# A Helical Minibinder for Thiamine-Monophosphate Kinase

The target is a bacterial thiamine-monophosphate kinase: MERLLRPLAEGAPEALGLADDAAVIPSRPGFDLVVTKDAIVEGVHFLPDDRPEEVARKLLRVNLSDLAAKGAEPFGYFLAVAWPAHYGEAEREAFVGGLAADQAEFGVKLLGGDTVCTPGPFTASVTMMGWTPAGQMVRRDGARPGQVLLVTGTIGDGGLGLKAAQGFLEGEGAGMLAARYRRPEPRLGLREALRAHASACIDISDGLIADAIHIEEAGKVALQIDLERLPLSPAAQSWLALQPSAAAGLVELASAGDDYELLLTADVAAALPLAVAAAEAGFALTPIGRIHEGQGATAILFSLPFMARATRGRQVRERGGAEPRGLLITSPTQPATRSTLPTREREKGVLSPHAPPPDSRLRRPGHRHALPRRRAWQEGGR

The starting binder has 66 residues: GLTEKQVLAEIKFLLFILAMVKEDGKSEETYNFVLENTEEIISEASKKWDNPMIDIFKERLEEIKS

Computed backbone of the complex, before any changes:
Amino acid sequence: MERLLRPLAEGAPEALGLADDAAVIPSRPGFDLVVTKDAIVEGVHFLPDDRPEEVARKLLRVNLSDLAAKGAEPFGYFLAVAWPAHYGEAEREAFVGGLAADQAEFGVKLLGGDTVCTPGPFTASVTMMGWTPAGQMVRRDGARPGQVLLVTGTIGDGGLGLKAAQGFLEGEGAGMLAARYRRPEPRLGLREALRAHASACIDISDGLIADAIHIEEAGKVALQIDLERLPLSPAAQSWLALQPSAAAGLVELASAGDDYELLLTADVAAALPLAVAAAEAGFALTPIGRIHEGQGATAILFSLPFMARATRGRQVRERGGAEPRGLLITSPTQPATRSTLPTREREKGVLSPHAPPPDSRLRRPGHRHALPRRRAWQEGGR
Amino acid sequence: GLTEKQVLAEIKFLLFILAMVKEDGKSEETYNFVLENTEEIISEASKKWDNPMIDIFKERLEEIKS
Repeated sequence: MERLLRPLAEGAPEALGLADDAAVIPSRPGFDLVVTKDAIVEGVHFLPDDRPEEVARKLLRVNLSDLAAKGAEPFGYFLAVAWPAHYGEAEREAFVGGLAADQAEFGVKLLGGDTVCTPGPFTASVTMMGWTPAGQMVRRDGARPGQVLLVTGTIGDGGLGLKAAQGFLEGEGAGMLAARYRRPEPRLGLREALRAHASACIDISDGLIADAIHIEEAGKVALQIDLERLPLSPAAQSWLALQPSAAAGLVELASAGDDYELLLTADVAAALPLAVAAAEAGFALTPIGRIHEGQGATAILFSLPFMARATRGRQVRERGGAEPRGLLITSPTQPATRSTLPTREREKGVLSPHAPPPDSRLRRPGHRHALPRRRAWQEGGR
Repeated sequence: GLTEKQVLAEIKFLLFILAMVKEDGKSEETYNFVLENTEEIISEASKKWDNPMIDIFKERLEEIKS
């Protein structure tokens, strides 16, 4: 088993050729070591018939996404793998090949690892490390009132990609969506601009709305997401156009996981330099909301001013007139605000999957009380 | 150095920010800062390129200002 992993540790003197019980990482004056950890489980984080090389690539990429959000330069990782019975020699070699491919692509090296066998499903864990200049790690708690909320890339392709990978979405764009789910792109190219310009950053793993609550809670601010501003891929736009309710569709895209884009806040004056840096790195950065004083996160569906003028009568009243509407995400002291497009398709829901995404996946009153000290014990995972 | 595509993307980005700051209504200083930068970049792009999207952006800017 170590013979399969040993080539991955070449070029990493810290790994001692995987021939010892530990690696040695010398201190670097002027730098902080940033450490993240994630695990994946077959049937939970990837599909049982996903190819082993793609499972390995996703494992590294989800950990690299955490480092990207922190503004860290990737350095190395430790791997723990529990091989299932259906991973024979060919499957294990394919998994290691996937690690090798993304090590080469992202410049990260194996520093150590342990492999065991399990009678249960495939499980793998990575502890990943990168460097920042001292004191410059981007934290999730830096949001301040008056800032803009911004997101990289597109939202919803992870959730739609899962559907495509399962065969529930077909046609043009399905292949791209499945690839986004299986091989998310870590936004490492923004790391220097994040350190220089961002006030708060987190990656999006559990869904835009769920992860925005982490910024709101940590920063002790009120957060507003404008759902009509979400950046959507062409495939996600086509999917949305086929939904009975555009509002319900947008909420579904914003609630689904596996996007691995970055969600960040910045002062207005810093927003353009960040957008320029993202474009230079090959991806978009889109303003999707604002940070306010107070507490709570609100997802809002407003008519665009352009569309509001074009649909004046009934639409003006619902979209921006006397009764603005938004989805309540979390607001312990504010009444719920939500916007619903005037549509009758909800009554036709023959097999309407009234999956409870508008309000149930976000901070509910009974779940808003995640004790910080219990979460602090989990520092290795987030 | 920026390409035409990059400058058009910057204008679109600034128009999004401007609309949000206008709707928020909390800082005239911030609105004017974004407005001035947006107008300047649109003007420079108009001198360099003959692209119909620039006219669309000018129309959007006037909608936001009104």

The site combines target strands carrying V148, L150, L285 and P287 with a helical surface running from V268 to E280. The target's R229 and R290 border this largely nonpolar patch, which the binder meets with helices 1 and 2. Throughout, residues numbered above 66 are the target's, and the rest are the binder's.

All structures and changes in binding described here are predictions, not measurements. Each trial mutates the best design so far and is compared with it.

## The arginine edge

Trial 1 makes M20→E in helix 1, where methionine rests against the target's R229, P287, G289 and R290. The calculation disfavors the mutation, and M20 stays. No reliable pose emerges, which suggests that the nearby arginines cannot compensate a glutamate for lost nonpolar packing.

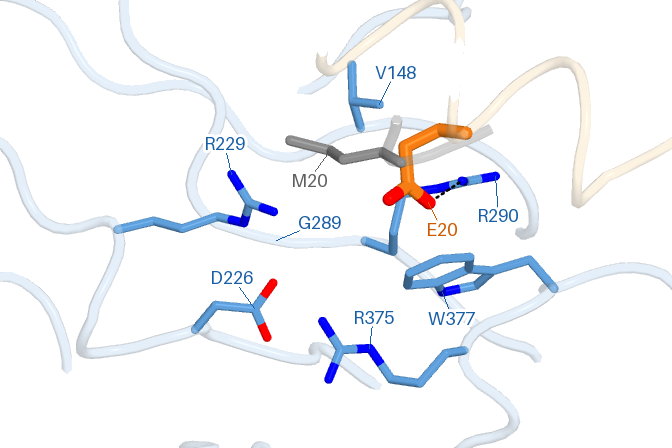
M20→E, with the old side chain gray, the new one orange, and target residues including R229 and R290 blue. In every panel, a dashed line is a polar contact in that particular model; the text goes by what most predictions agree on, which may be fewer bonds.

Trial 2 combines D24→Y and E63→Y. D24, in helix 1, forms a salt bridge with the target's R290, while E63, in helix 3, only grazes R309. The pair is disfavored and dropped. The binder cannot be placed with confidence; losing the salt bridge is a plausible cause, though neither mutation is tested alone.

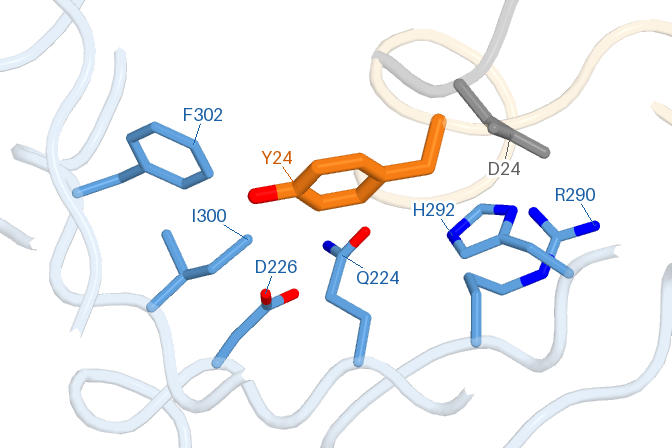
D24→Y, laid onto the earlier design's pose, near target D226, R290 and H292.

Trial 3 makes K26→D and I41→R. The loop residue K26 hydrogen-bonds to the target's H292, and I41, in helix 2, brushes L272. The calculation favors this variant, and both mutations are carried forward. D26 forms a salt bridge with R290, while R41 remains marginal. Exchanging a positive charge for a negative one beside an arginine may help, but the two contributions cannot be separated.

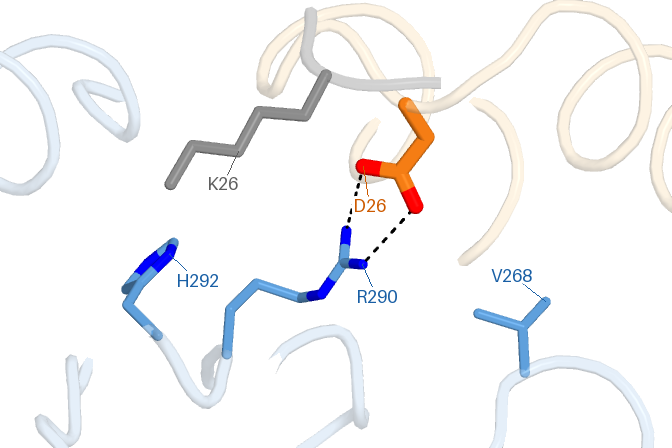
K26→D with target V268, R290 and H292.

Trial 4 pairs E23→A with D26→E. E23, in helix 1, now has no lasting target contact, whereas D26 pairs with R290. The result is disfavored, so neither is kept. A23 makes no steady contact and E26 retains the salt bridge, but the pose shifts and the binder's V21 leaves V268. The longer acid may need a different seating to engage the same arginine.

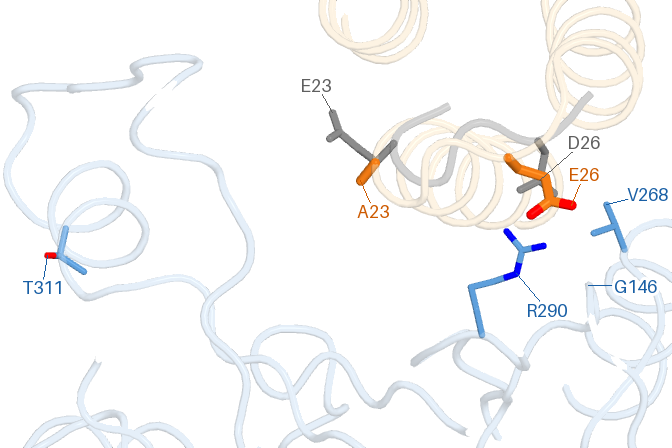
D26→E and E23→A near target V268 and R290.

Trial 5 introduces M20→V and D26→N, replacing the methionine that spans R229 to R290 and the loop's salt-bridging acid. Disfavored by the calculation, the pair is set aside. Its pose is uncertain. Valine has less reach and asparagine has no charge, and either loss could matter.

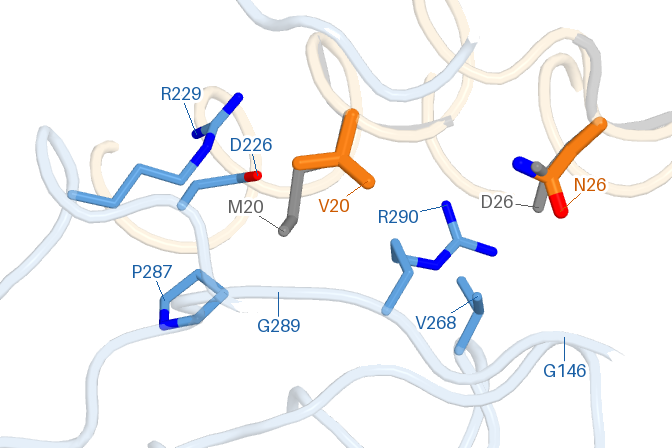
M20→V and D26→N, laid onto the earlier design's pose, near target R229, P287 and R290.

## Helix 1 and the nonpolar patch

Trial 6 makes Q6→R and V21→Y, toward opposite ends of helix 1. Q6 lightly touches the target's A279 and E280, and V21 sits against V268. The calculation disfavors the combination, which is discarded. No dependable pose is found. Tyrosine may crowd the space that valine fills, although the arginine could also be responsible.

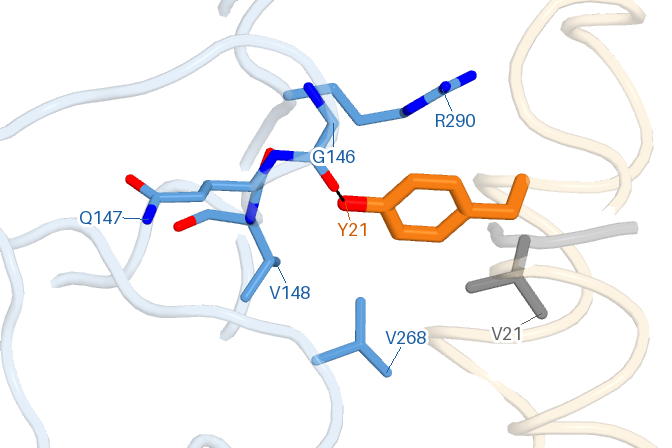
V21→Y with target V148, V268 and R290.

Trial 7 reverses a charge with E10→K, where glutamate lies against the target's L272. This mutation is disfavored, and E10 remains. Lysine touches both L272 and V276, so the contacts alone do not explain the result.

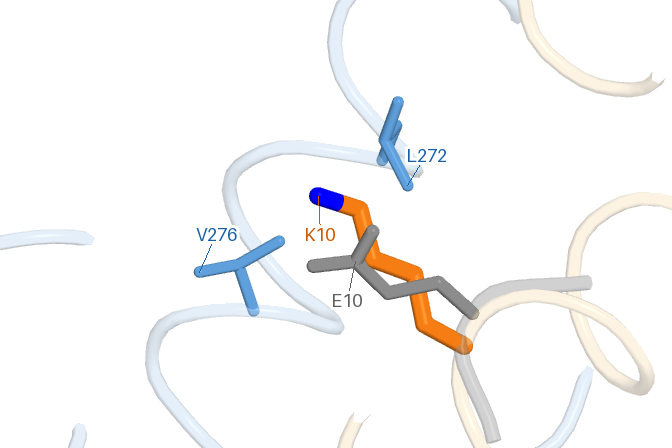
E10→K beside target L272 and V276.

Trial 8 combines F13→N and T30→E. F13 nestles among the target's L150, A271, L272, A275, L285 and P287, while T30, in helix 2, meets V268. The variant is disfavored and is not retained. It has no well-defined pose. Both replacements bring strongly polar groups to nonpolar surfaces, where they would probably shed water without finding new partners.

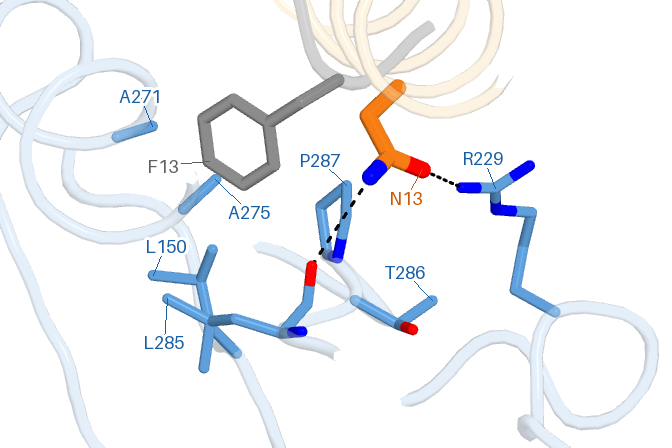
F13→N among target L150, A271, A275, L285 and P287.

Trial 9 makes L14→Y, replacing a leucine that leans on the target's L272. The mutation is favored by the calculation and joins the best design so far. Y14 keeps that contact as the pose shifts: the binder's F16 reaches R229 and N37 reaches L272, while M20 leaves G289. The larger ring may help by reseating the binder.

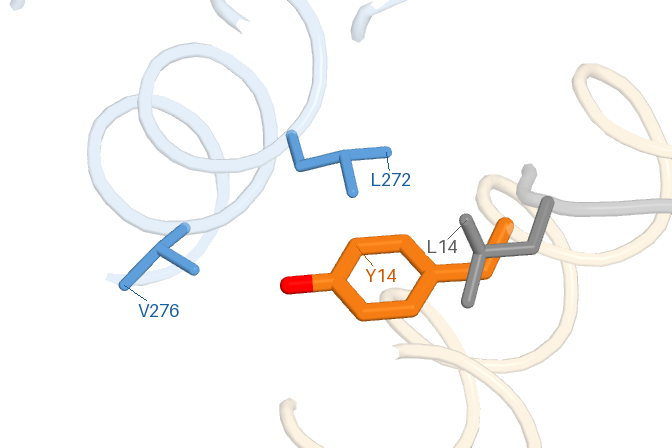
L14→Y beside target L272 and V276.

## The face shared by helices 1 and 2

Trial 10 pairs I17→E with F33→L. I17, in helix 1, covers the target's V148 and P287, and F33, in helix 2, covers A269 and L272. The calculation strongly disfavors the pair, and both are dropped. No trustworthy pose results. Burying a carboxylate against nonpolar side chains is probably costly, and removing the aromatic ring may add to the penalty.

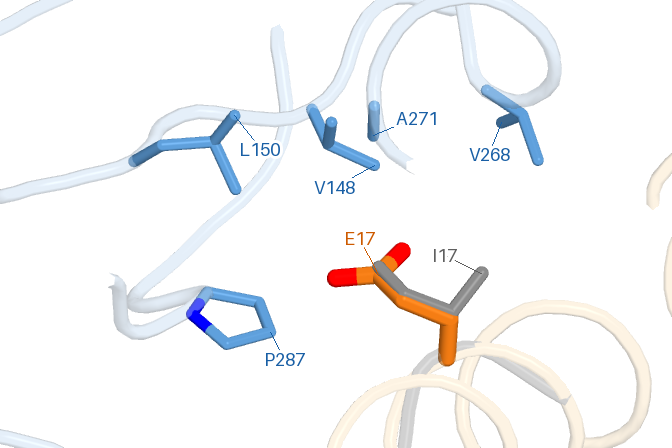
I17→E, laid onto the earlier design's pose, near target V148, L150 and P287.

Trial 11 makes D26→E and T30→Y, altering the salt bridge to the target's R290 and the contact with V268. This variant is strongly disfavored, leaving the best design so far unchanged. Its placement is unresolved. Both variants containing E26 fare worse, consistent with a preference for aspartate, but each carries a second mutation, and here tyrosine may be too bulky.

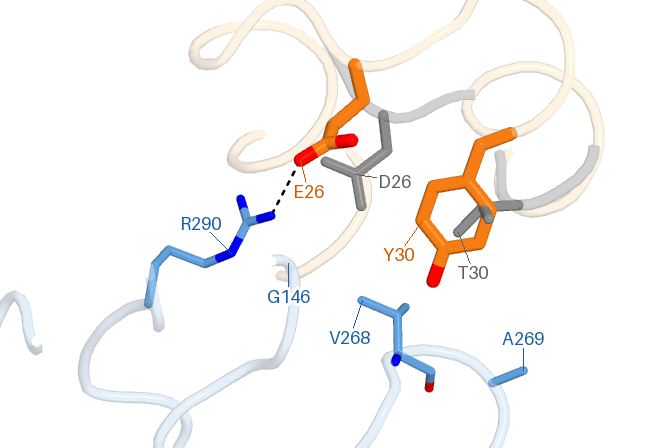
T30→Y and D26→E with target V268, A269 and R290.

Trial 12 introduces E10→I and E23→G. In the current pose E10 lies against the target's V276, and E23 has no steady partner. The calculation strongly favors the pair, and both are kept. I10 contacts V276 and A279, while G23 remains without a partner. A nonpolar side chain plausibly suits this surface better than an acid, although a contribution from G23 cannot be excluded.

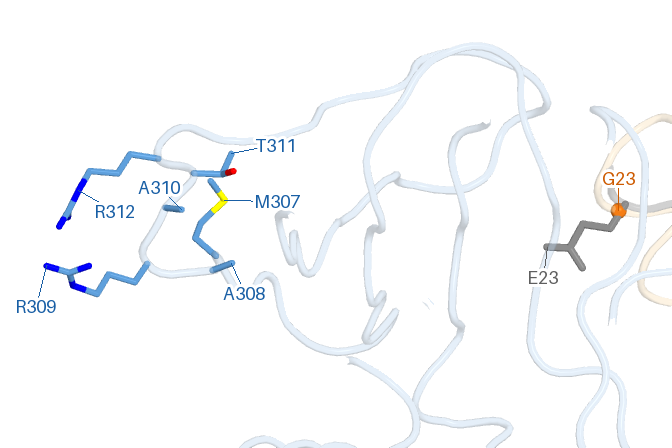
E23→G with target residues M307 through R312.

Trial 13 makes I10→V, shortening the side chain that meets V276 and A279 by one carbon. The calculation is essentially indifferent, and I10 stays. Valine holds V276 but loses A279, suggesting that the extra reach matters little.

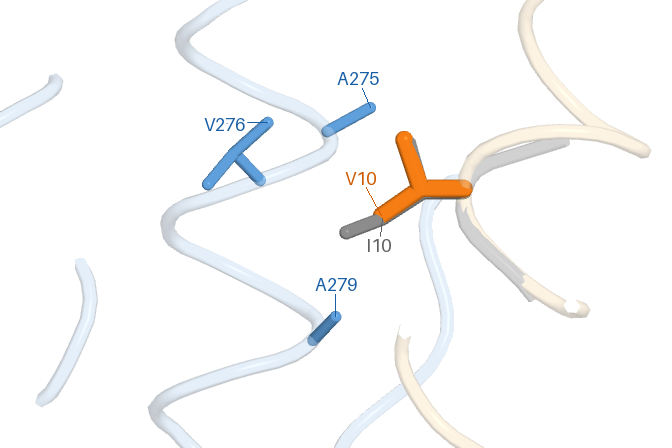
I10→V beside target A275, V276 and A279.

Trial 14 combines M20→V and F33→M. M20 now rests on the target's V148 and R290, and F33 on A269 and L272. Predicted binding is about the same, and the pair is not adopted. V20 only skims R229 and R290, while M33 keeps A269. Both positions seem to tolerate other nonpolar residues. This points toward D26→N as the problem in trial 5, although the surrounding sequence differs.

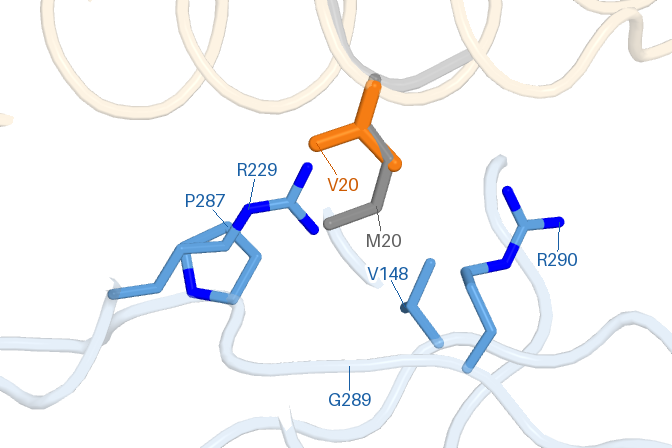
M20→V near target V148, R229 and R290.

Trial 15 makes I10→F and N37→L. I10 meets the target's V276 and A279, and N37, in helix 2, meets L272. The combination is strongly disfavored and discarded. With no reliable pose, the cause is unclear: phenylalanine may be too large where isoleucine and valine fit, or leucine may disturb the packing around L272.

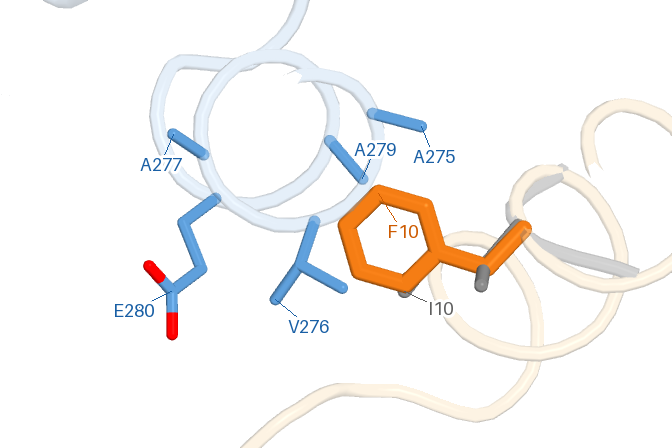
I10→F, laid onto the earlier design's pose, near target V276, A279 and E280.

Trial 16 pairs L2→A with F13→I. L2, in the N-terminal loop, touches the target's E280, while F13 contacts L150, A271, A275, L285, T286 and P287. The calculation strongly disfavors the variant, so neither is kept. A2 loses E280, and I13 retains only A275, L285 and P287, though the binder's I17 gains A271. Isoleucine probably fills the pocket less well than the ring, but the loss at position 2 may also count.

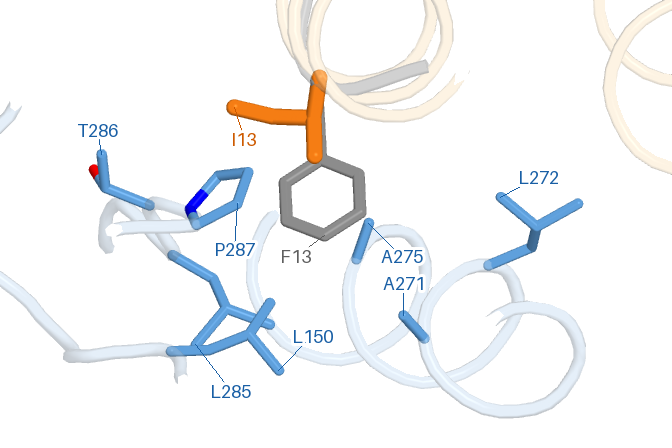
F13→I among target L150, A271, A275, L285 and P287.

## The whole interface

The best design overall comes from trial 12. It carries E10→I, L14→Y, E23→G, K26→D and I41→R, has a confidently predicted interface, and is strongly favored over the start.

Its sequence is: GLTEKQVLAIIKFYLFILAMVKGDGDSEETYNFVLENTEERISEASKKWDNPMIDIFKERLEEIKS

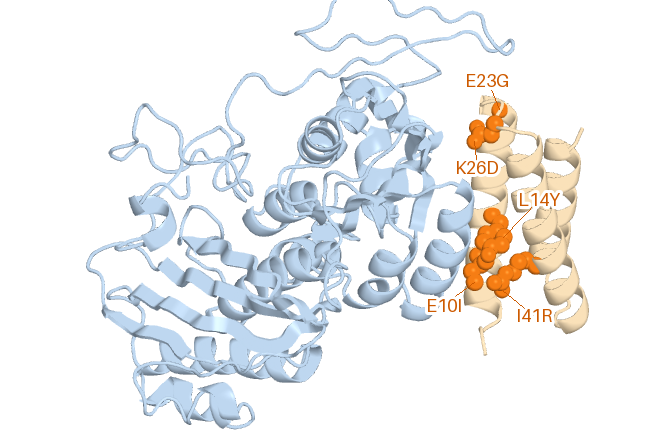
The final complex, with the target pale blue, the binder pale orange, and side chains that differ from the start as orange spheres.

Against this target, the predictions favor a nonpolar face on helix 1, with F13 in the pocket around L150 and L285, and I17 over V148 and P287. They favor isoleucine or valine at position 10, beside V276, and tyrosine over leucine at position 14, the only gain traced to a single mutation. The binder's V21 and T30 cover V268, and N37 adjoins L272. Positions 20 and 33 appear to allow some variety if they stay nonpolar. At the edge, the favored arrangement is two short acids, D24 and D26, paired with the target's R290.

The predictions argue against acids at 17 or 20, lysine at 10, losing the ring at 13, replacing either aspartate, and aromatic bulk at 10, 21 or 30. Most of these cautions rest on paired mutations; only those against glutamate at 20 and lysine at 10 come from single changes.